A site rich in arginines and built largely from loops poses an awkward chemical problem. Its positive charges can pair with acidic side chains, but they are flexible and well hydrated, and the aromatic and aliphatic groups between them need partners of their own. The target here is the alpha-ketoglutarate-dependent dioxygenase AlkB from Actinomycetes, and the binder is a 66-residue minibinder. All the structures and binding effects that follow are inferred by computation, and none has been measured.

Target sequence: MPETSGQLPFDGDPPTDPQPPPGSSLNPPPSRSPNPLPCPAAAPPPEAGAVPVPVPGLIHVGDWLGPEARAELLAEIDAAPWSTPLRRRVQHYGHRYDYGRRGVTADVRSTVPPLPVWARRMAARLVREEFLDRAAEQVIVNEYEPGQGISAHVDSVPEFGPVVAAVSLGSRCLMDFTHPGDGTRLAVPLAPGDLLVLTGPARFTWRHAIAARKSDPGATGRVPRGRRVSVTFRTLARPDRA

Starting binder sequence: MSEEEIREAVEEFYKNPELLEDKKDPKYKKHMKVIEEIAKKEGVSIDMNEELNLFLGDLKYKYLGE

Structure prediction before any mutation:
Amino acid sequence: MPETSGQLPFDGDPPTDPQPPPGSSLNPPPSRSPNPLPCPAAAPPPEAGAVPVPVPGLIHVGDWLGPEARAELLAEIDAAPWSTPLRRRVQHYGHRYDYGRRGVTADVRSTVPPLPVWARRMAARLVREEFLDRAAEQVIVNEYEPGQGISAHVDSVPEFGPVVAAVSLGSRCLMDFTHPGDGTRLAVPLAPGDLLVLTGPARFTWRHAIAARKSDPGATGRVPRGRRVSVTFRTLARPDRA
Amino acid sequence: MSEEEIREAVEEFYKNPELLEDKKDPKYKKHMKVIEEIAKKEGVSIDMNEELNLFLGDLKYKYLGE
């Protein structure tokens, strides 16, 4: 059972004079806020990439896919058939294990193609690099156009295993993490090629969302969103685990 | 189904996502009927949790703005 852990700050003689990463949810990230609320000045949140993120159990790996690899992957994804069940483009692979929000509804009505070669290779890499303890059984590809988001949620606990991995392609966006107990909200910038891994509290407790908007705050002003594609890797939950 | 009912249902799930985990709550039942009716009118499936979460994001954008 993984413990709650984040990357430790530099100890001993830290090179920073900011406070430790705040527990607050707001990623006051762009110092460009024209009239900050009367809150005390807080240290800016960490930038994207390999910088530790204060959400316990969240792992964020910058440039997990390099520019050539992510371009090749996006081309392979775009060459495959899309489904549009929500007026949004999606591809499902491997397994559509279905306890759905309405109970057991869809397992007898639909099949999905097996994981393509690129997905099997990435699933194997996730195991080799010890992000997952076994190969993902399901892969979903979601497209986001500017203005599209996803409401705050925890990925299904009855259906999926204890670790969720997602790769970002295309345009940048901010993903918001909120804690249900105290309302803490933290924004995590996702860049093309980034890997995000949800474990422990990040998987089971903090809700994640992408705000439905056409631009995000950034360090030098708002950054317009372009087309984003996410690839999410999940294992199925095992019945003998509660 | 009035636009006010739609806005209320969308806002309630947006502001209180934990409600989606309590299917016996009368507020869940009331507002989910509204969401389901919109999905039916638009010809979209929200049978999977992922579909619902994406749809709620789209509805938030459509009815509540950025």
């Amino acid at each position: 059972m993984p413990e709650t852990s984040g990357q430790l700050p530099f100890d001993g003689d830290p090179p920073t004079d900011p406070q430790p990463p705040p527990g607050s949810s707001l990623n006051p990230p762009p110092s460009r806020s024209p009239n900050p609320l009367p809150c005390p000045a807080a240290a800016p949140p960490p930038e994207a990439g390999a910088v530790p993120v204060p959400v316990p159990g969240l792992i964020h790996v910058g440039d997990w896919l390099g520019p050539e690899a992510r371009a090749e992957l996006l081309a392979e994804i775009d060459a495959a058939p899309w489904s549009t069940p929500l007026r949004r483009r999606v591809q499902h692979y491997g397994h559509r294990y279905d306890y759905g929000r309405r109970g057991v509804t869809a397992d007898v009505r639909s099949t999905v193609p097996p994981l393509p070669v690129w997905a099997r290779r990435m699933a194997a890499r996730l195991v080799r690099e010890e992000f997952l303890d076994r190969a993902a059984e399901q892969v979903i590809v979601n497209e986001y156009e500017p203005g599209q988001g996803i409401s705050a949620h925890v990925d299904s606990v009855p259906e999926f295993g204890p670790v969720v991995a997602a790769v970002s392609l295309g345009s940048r966006c901010l993903m918001d993490f909120t804690h249900p107990g105290d309302g803490t909200r933290l924004a995590v910038p996702l860049a093309p090629g980034d890997l995000l891994v949800l474990t422990g509290p990040a998987r089971f407790t903090w809700r994640h969302a992408i705000a439905a908007r056409k631009s995000d705050p950034g360090a030098t002003g708002r950054v317009p969103r372009g087309r984003r594609v996410s690839v999410t890797f999940r294992t199925l939950a095992r019945p003998d685990r509660a | 189904m009035s636009e006010e009912e739609i806005r209320e249902a969308v806002e309630e799930f947006y502001k209180n996502p934990e409600l989606l985990e309590d299917k016996k709550d009368p507020k869940y039942k009331k507002h989910m009927k509204v969401i389901e009716e919109i999905a039916k009118k638009e010809g979209v499936s929200i049978d999977m949790n992922e579909e619902l979460n994406l749809f709620l994001g789209d509805l938030k954008y459509k009815y509540l703005g950025e």

In the starting model, the binder's fourth helix lies against the site, with E50 paired to target R234, D58 paired to target R88, and L54 resting on target L86, R88, Y144 and I150. The loop leading into that helix runs along target R101. Each mutant is made from the incumbent, the best design so far, and compared with it.

The first mutation modeled is E18P, and it appears to impair binding. Binder E18, in the second helix, only grazes target R207, and the mutant has no reliable docked position, so contacts explain little. Proline lacks a backbone NH and may distort this helix, which also presents P17 and E21 to the target. The starting design remains the incumbent.

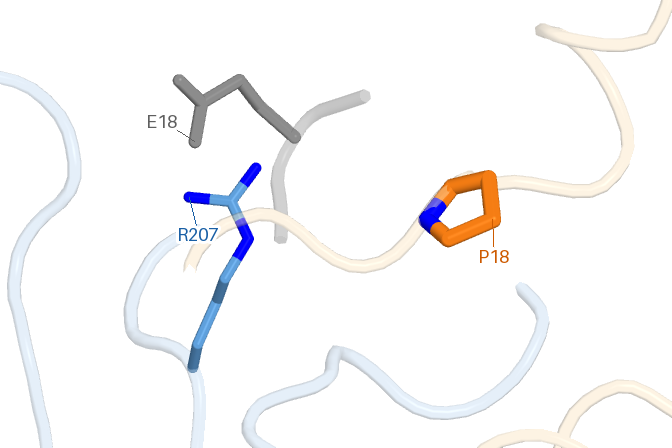
E18P near target R207, with the mutant overlaid on the earlier pose, the old side chain gray, the new one orange and target residues blue. Only one of the repeated predictions is pictured each time, with dashes for its possible hydrogen bonds; the description keeps to bonds found in a majority of the models.

Predicted binding after K60E is improved. Binder K60, in the fourth helix, has no consistent partner, whereas glutamate rests against target S151 and hydrogen-bonds to it. Elsewhere, binder E42 gains a salt bridge to target R87, and binder N53 loses a backbone hydrogen bond to target S151. The new contacts probably help, as may reversing a positive charge near so many arginines. K60E is carried forward.

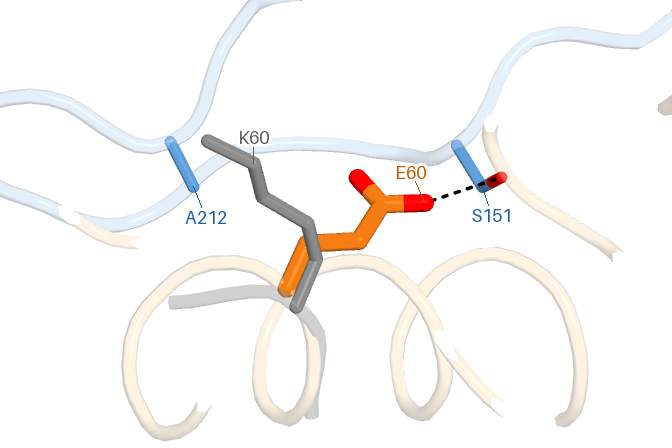
K60E with target S151 and A212.

A change is made to the binder, E50G, and the predicted outcome is a large decline. Glycine gives up the salt bridge from the fourth helix to target R234, and the model no longer places the binder with confidence. The lost charge pair is a likely cause, although glycine's flexibility could also loosen the helix.

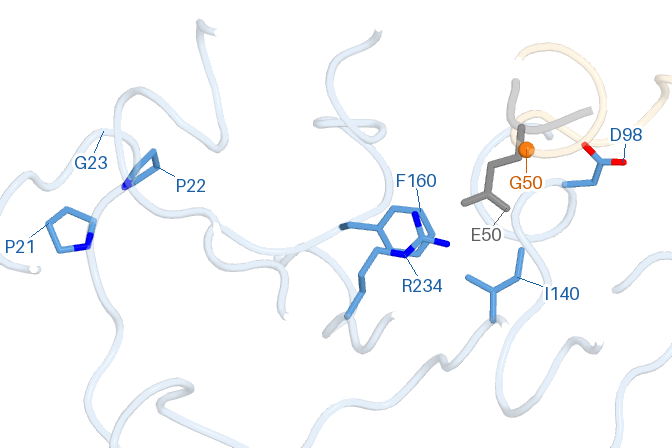
E50G with target D98, I140, F160 and R234 among the surrounding residues.

Modeled next is L52A, which appears to leave binding essentially unaffected. Binder L52 lies against target R101, and alanine keeps no steady contact. The binder shifts: E36 and I46 stop packing on target R101, I46 moves onto target L86, and E42 trades its salt bridge with target R87 for backbone hydrogen bonding, joined by G43. These exchanges seem to balance, and the incumbent keeps its leucine.

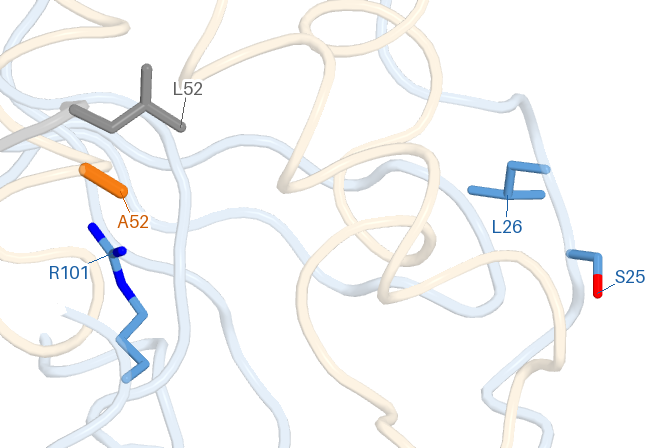
L52A with target S25, L26 and R101.

After Y61F, predicted binding is about the same. Both rings, late in the fourth helix, sit against target G147 and A212, and a shift in pose brings binder E51 and L54 onto target L86. The tyrosine hydroxyl therefore seems dispensable, but removing it offers no advantage, so Y61 stays.

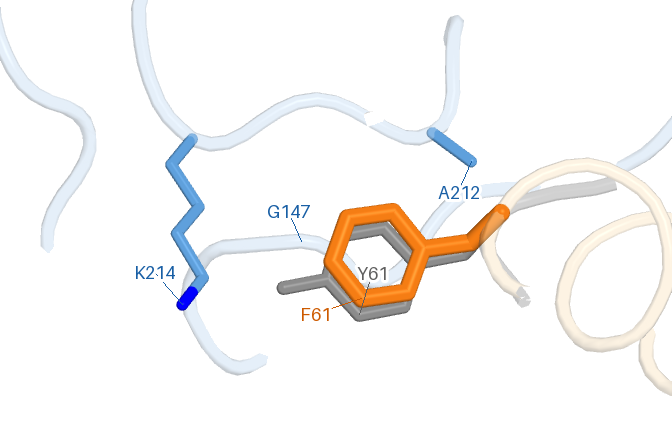
Y61F with target G147, A212 and K214.

The binder now receives D58E, and the computed outcome is a steep decline. Binder D58 forms a salt bridge with target R88, while the glutamate mutant finds no convincing pose. Since the charge is the same, geometry is the likely issue: an extra methylene may carry the carboxylate past its partner or crowd the neighboring loop.

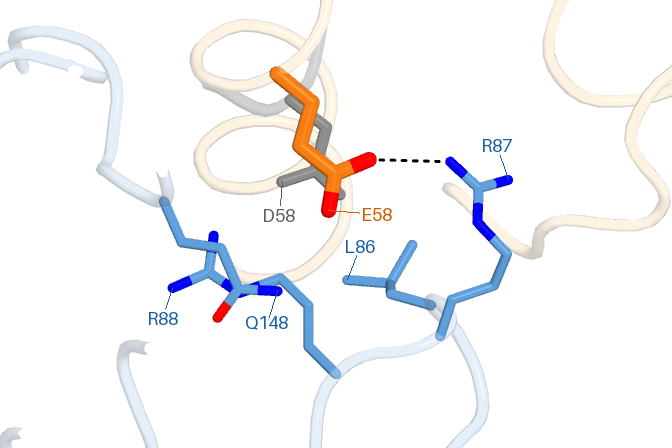
D58E with target L86, R87, R88 and Q148.

In this case the model carries E50Y, which appears to weaken binding. Tyrosine replaces the salt bridge to target R234 with a hydrogen bond to target H92 and packing against H92 and I140. The binder moves, and its E42 parts from target R87. The ring's new contacts apparently cannot make up for the lost charge pairs.

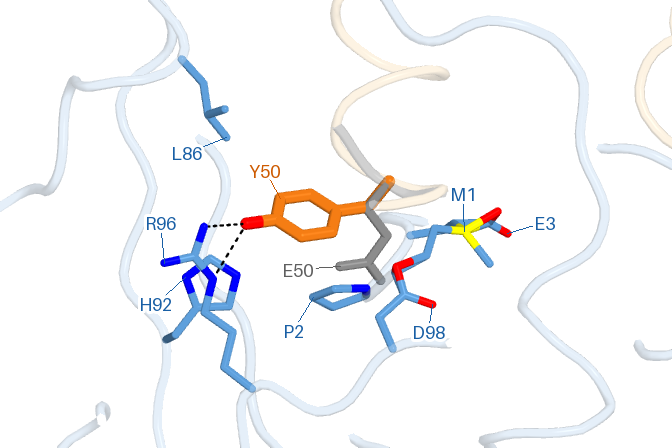
E50Y with target L86, H92, R96 and D98 among the residues drawn.

Binding after E50D is predicted to improve. Aspartate keeps the salt bridge to target R234 and, as the pose adjusts, also packs against target I140. The shorter side chain may let the helix sit more snugly while holding the same charge with less flexibility. E50D joins K60E in the incumbent.

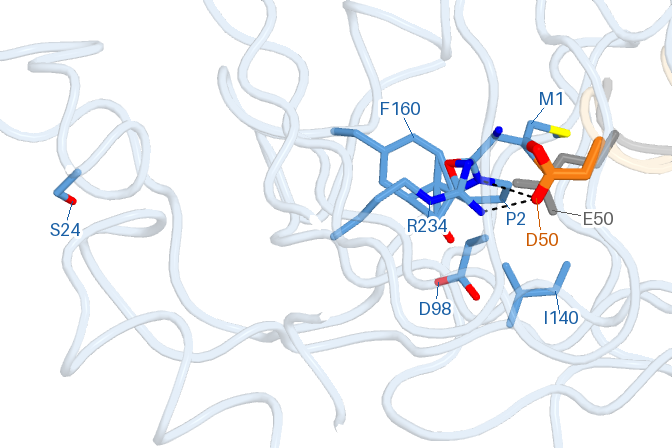
E50D with target D98, I140, F160 and R234 among its neighbors.

Another change is made, I46L, and the expected result is a decline in binding. In the loop before the fourth helix, binder I46 packs on target R101 and makes a backbone hydrogen bond to it. Leucine merely brushes target L86, and in the shifted pose binder E36 leaves target R101 and binder E42 leaves target R87. Isoleucine branches closer to the backbone, which may hold this loop in a shape that supports those pairings.

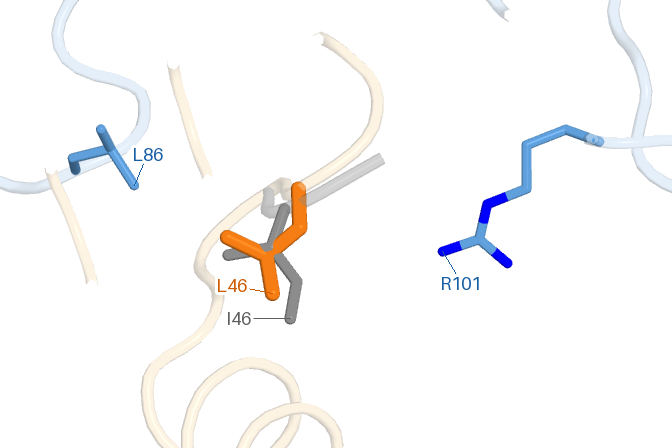
I46L with target L86 and R101.

What is modeled next is E66Y, and it appears to impair binding severely. By now the binder's terminal glutamate makes only glancing contact with target A212, yet the tyrosine mutant cannot be docked reliably. So slight a contact does not explain the result. One possibility is that the negative charge helps at a distance, near target R213 and K214.

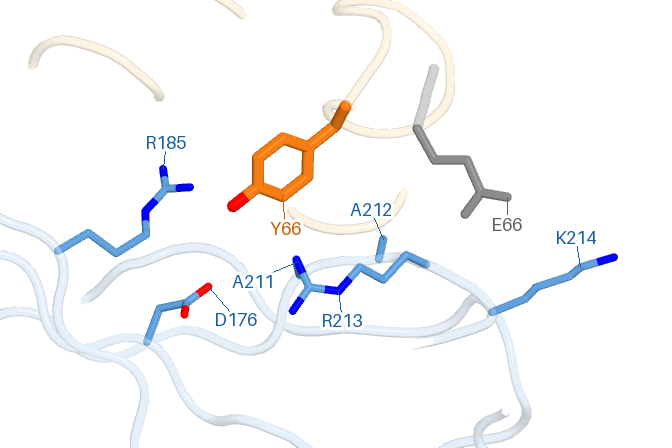
E66Y with target A212, R213 and K214 among the residues shown.

Predicted binding after L56M is reduced. Leucine and methionine alike scarcely reach target S151 from the fourth helix, so the local contact explains little. As the binder shifts, its P17 gains packing on target A152, but its E36 and the backbone of I46 lose their hold on target R101. Methionine may alter the binder's internal packing and pass the disturbance along.

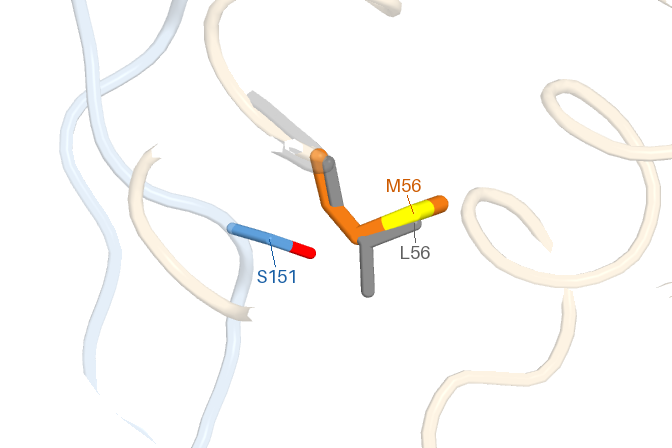
L56M with target S151.

The mutation L54Y is introduced, and the predicted outcome is a sharp decline. Binder L54 nestles among target R88, Y144 and I150, whereas tyrosine leaves the complex without a dependable pose. This largely nonpolar niche probably suits a compact aliphatic group and lacks room for a long, rigid ring with a polar tip.

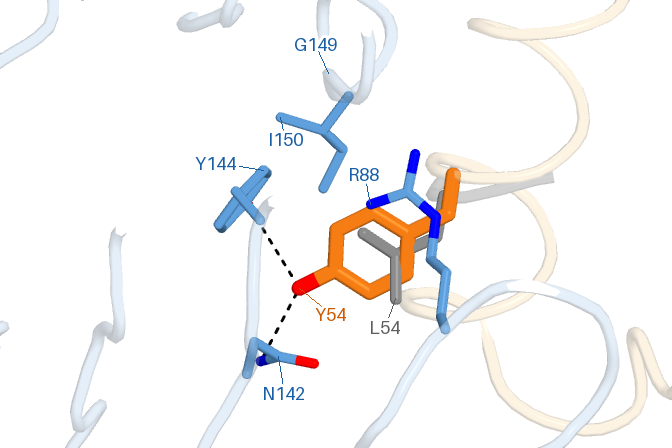
L54Y with target R88, N142, Y144, G149 and I150.

Modeled here is M48H, which appears to enhance binding greatly. In the incumbent, binder M48 packs on target Y97 from the loop before the fourth helix. Histidine preserves that packing and adds a hydrogen bond to target E159, while a shift lets binder D50 pack on and hydrogen-bond to target Y97. Imidazole offers both a flat face and a hydrogen-bond donor, which plausibly suits a tyrosine with an acid nearby. M48H enters the incumbent.

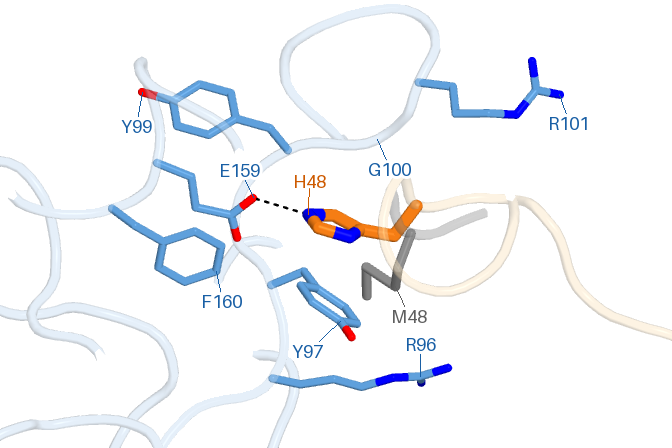
M48H with target R96, Y97, Y99, G100, R101, E159 and F160.

After D50N, predicted binding is much reduced. Asparagine is nearly the same size as aspartate but neutral, and it gives up target R234 and Y97 for packing on target I140 and a hydrogen bond to target N142. The shifted binder picks up contacts with target H92, R96 and N142, but its D47 loses a backbone hydrogen bond to target R101. Together with the glycine and tyrosine mutants, this suggests that position 50 needs a negative charge.

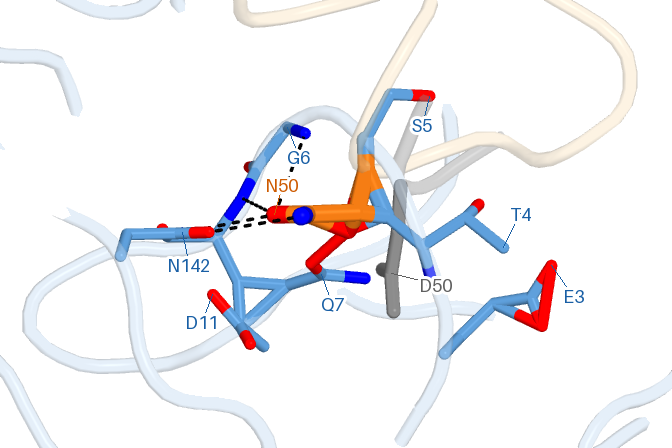
D50N with target N142 and residues from the target's N-terminal stretch.

The binder is given K23Y, and the computed outcome is a large decline. From a loop, binder K23 hydrogen-bonds to the backbone of target R101. Tyrosine instead lies against target R102, the pose moves, and binder E36 loses its salt bridge to that arginine. Lysine's slender chain and amino group seem to provide an anchor that the ring cannot, even on a positively charged surface.

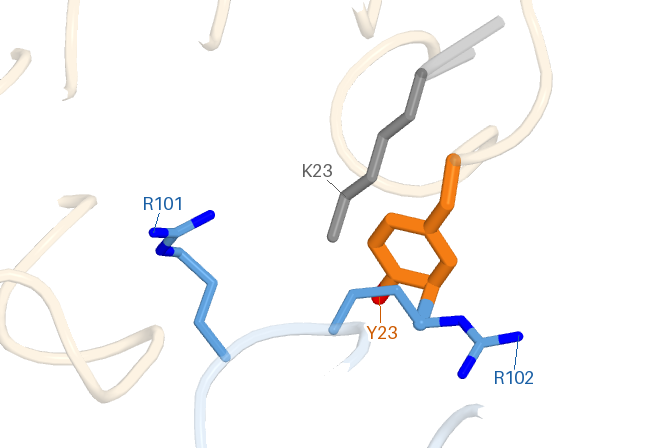
K23Y with target R101 and R102.

The best design overall carries K60E, E50D and M48H. It is predicted to bind far better than the starting design, with a confidently modeled interface.

Final binder sequence: MSEEEIREAVEEFYKNPELLEDKKDPKYKKHMKVIEEIAKKEGVSIDHNDELNLFLGDLEYKYLGE

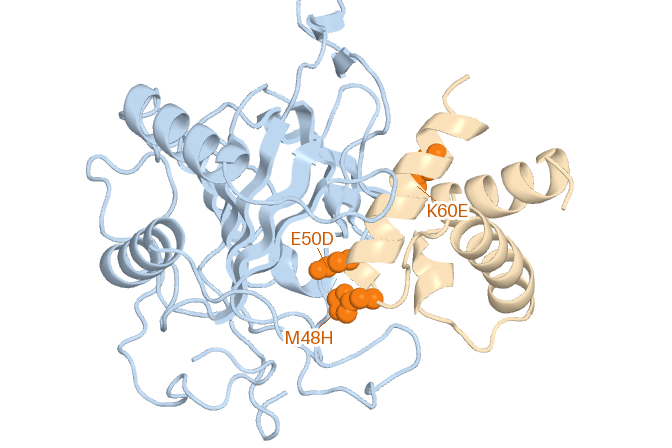
The whole final complex, with the target pale blue, the binder pale orange and side chains that differ from the start as orange spheres.

For this target, the predictions favor acids of the right reach: aspartate at binder position 50 for target R234 and Y97, aspartate at 58 for target R88, and glutamate at 60 for target S151. Binder E21, E36, E42 and E51 also pair with arginines in the final model, though none is mutated here. Histidine at 48 serves target Y97 and E159, leucine at 54 fits against target Y144 and I150, and binder K23 and I46 hold target R101. Binder position 52 tolerates alanine, and either tyrosine or phenylalanine serves at 61.

The models argue against neutralizing binder position 50, lengthening the acid at 58, placing tyrosine at 23, 54 or 66, and putting proline at 18. They also disfavor the seemingly mild I46L and L56M, both of which loosen the binder's grip on target R101.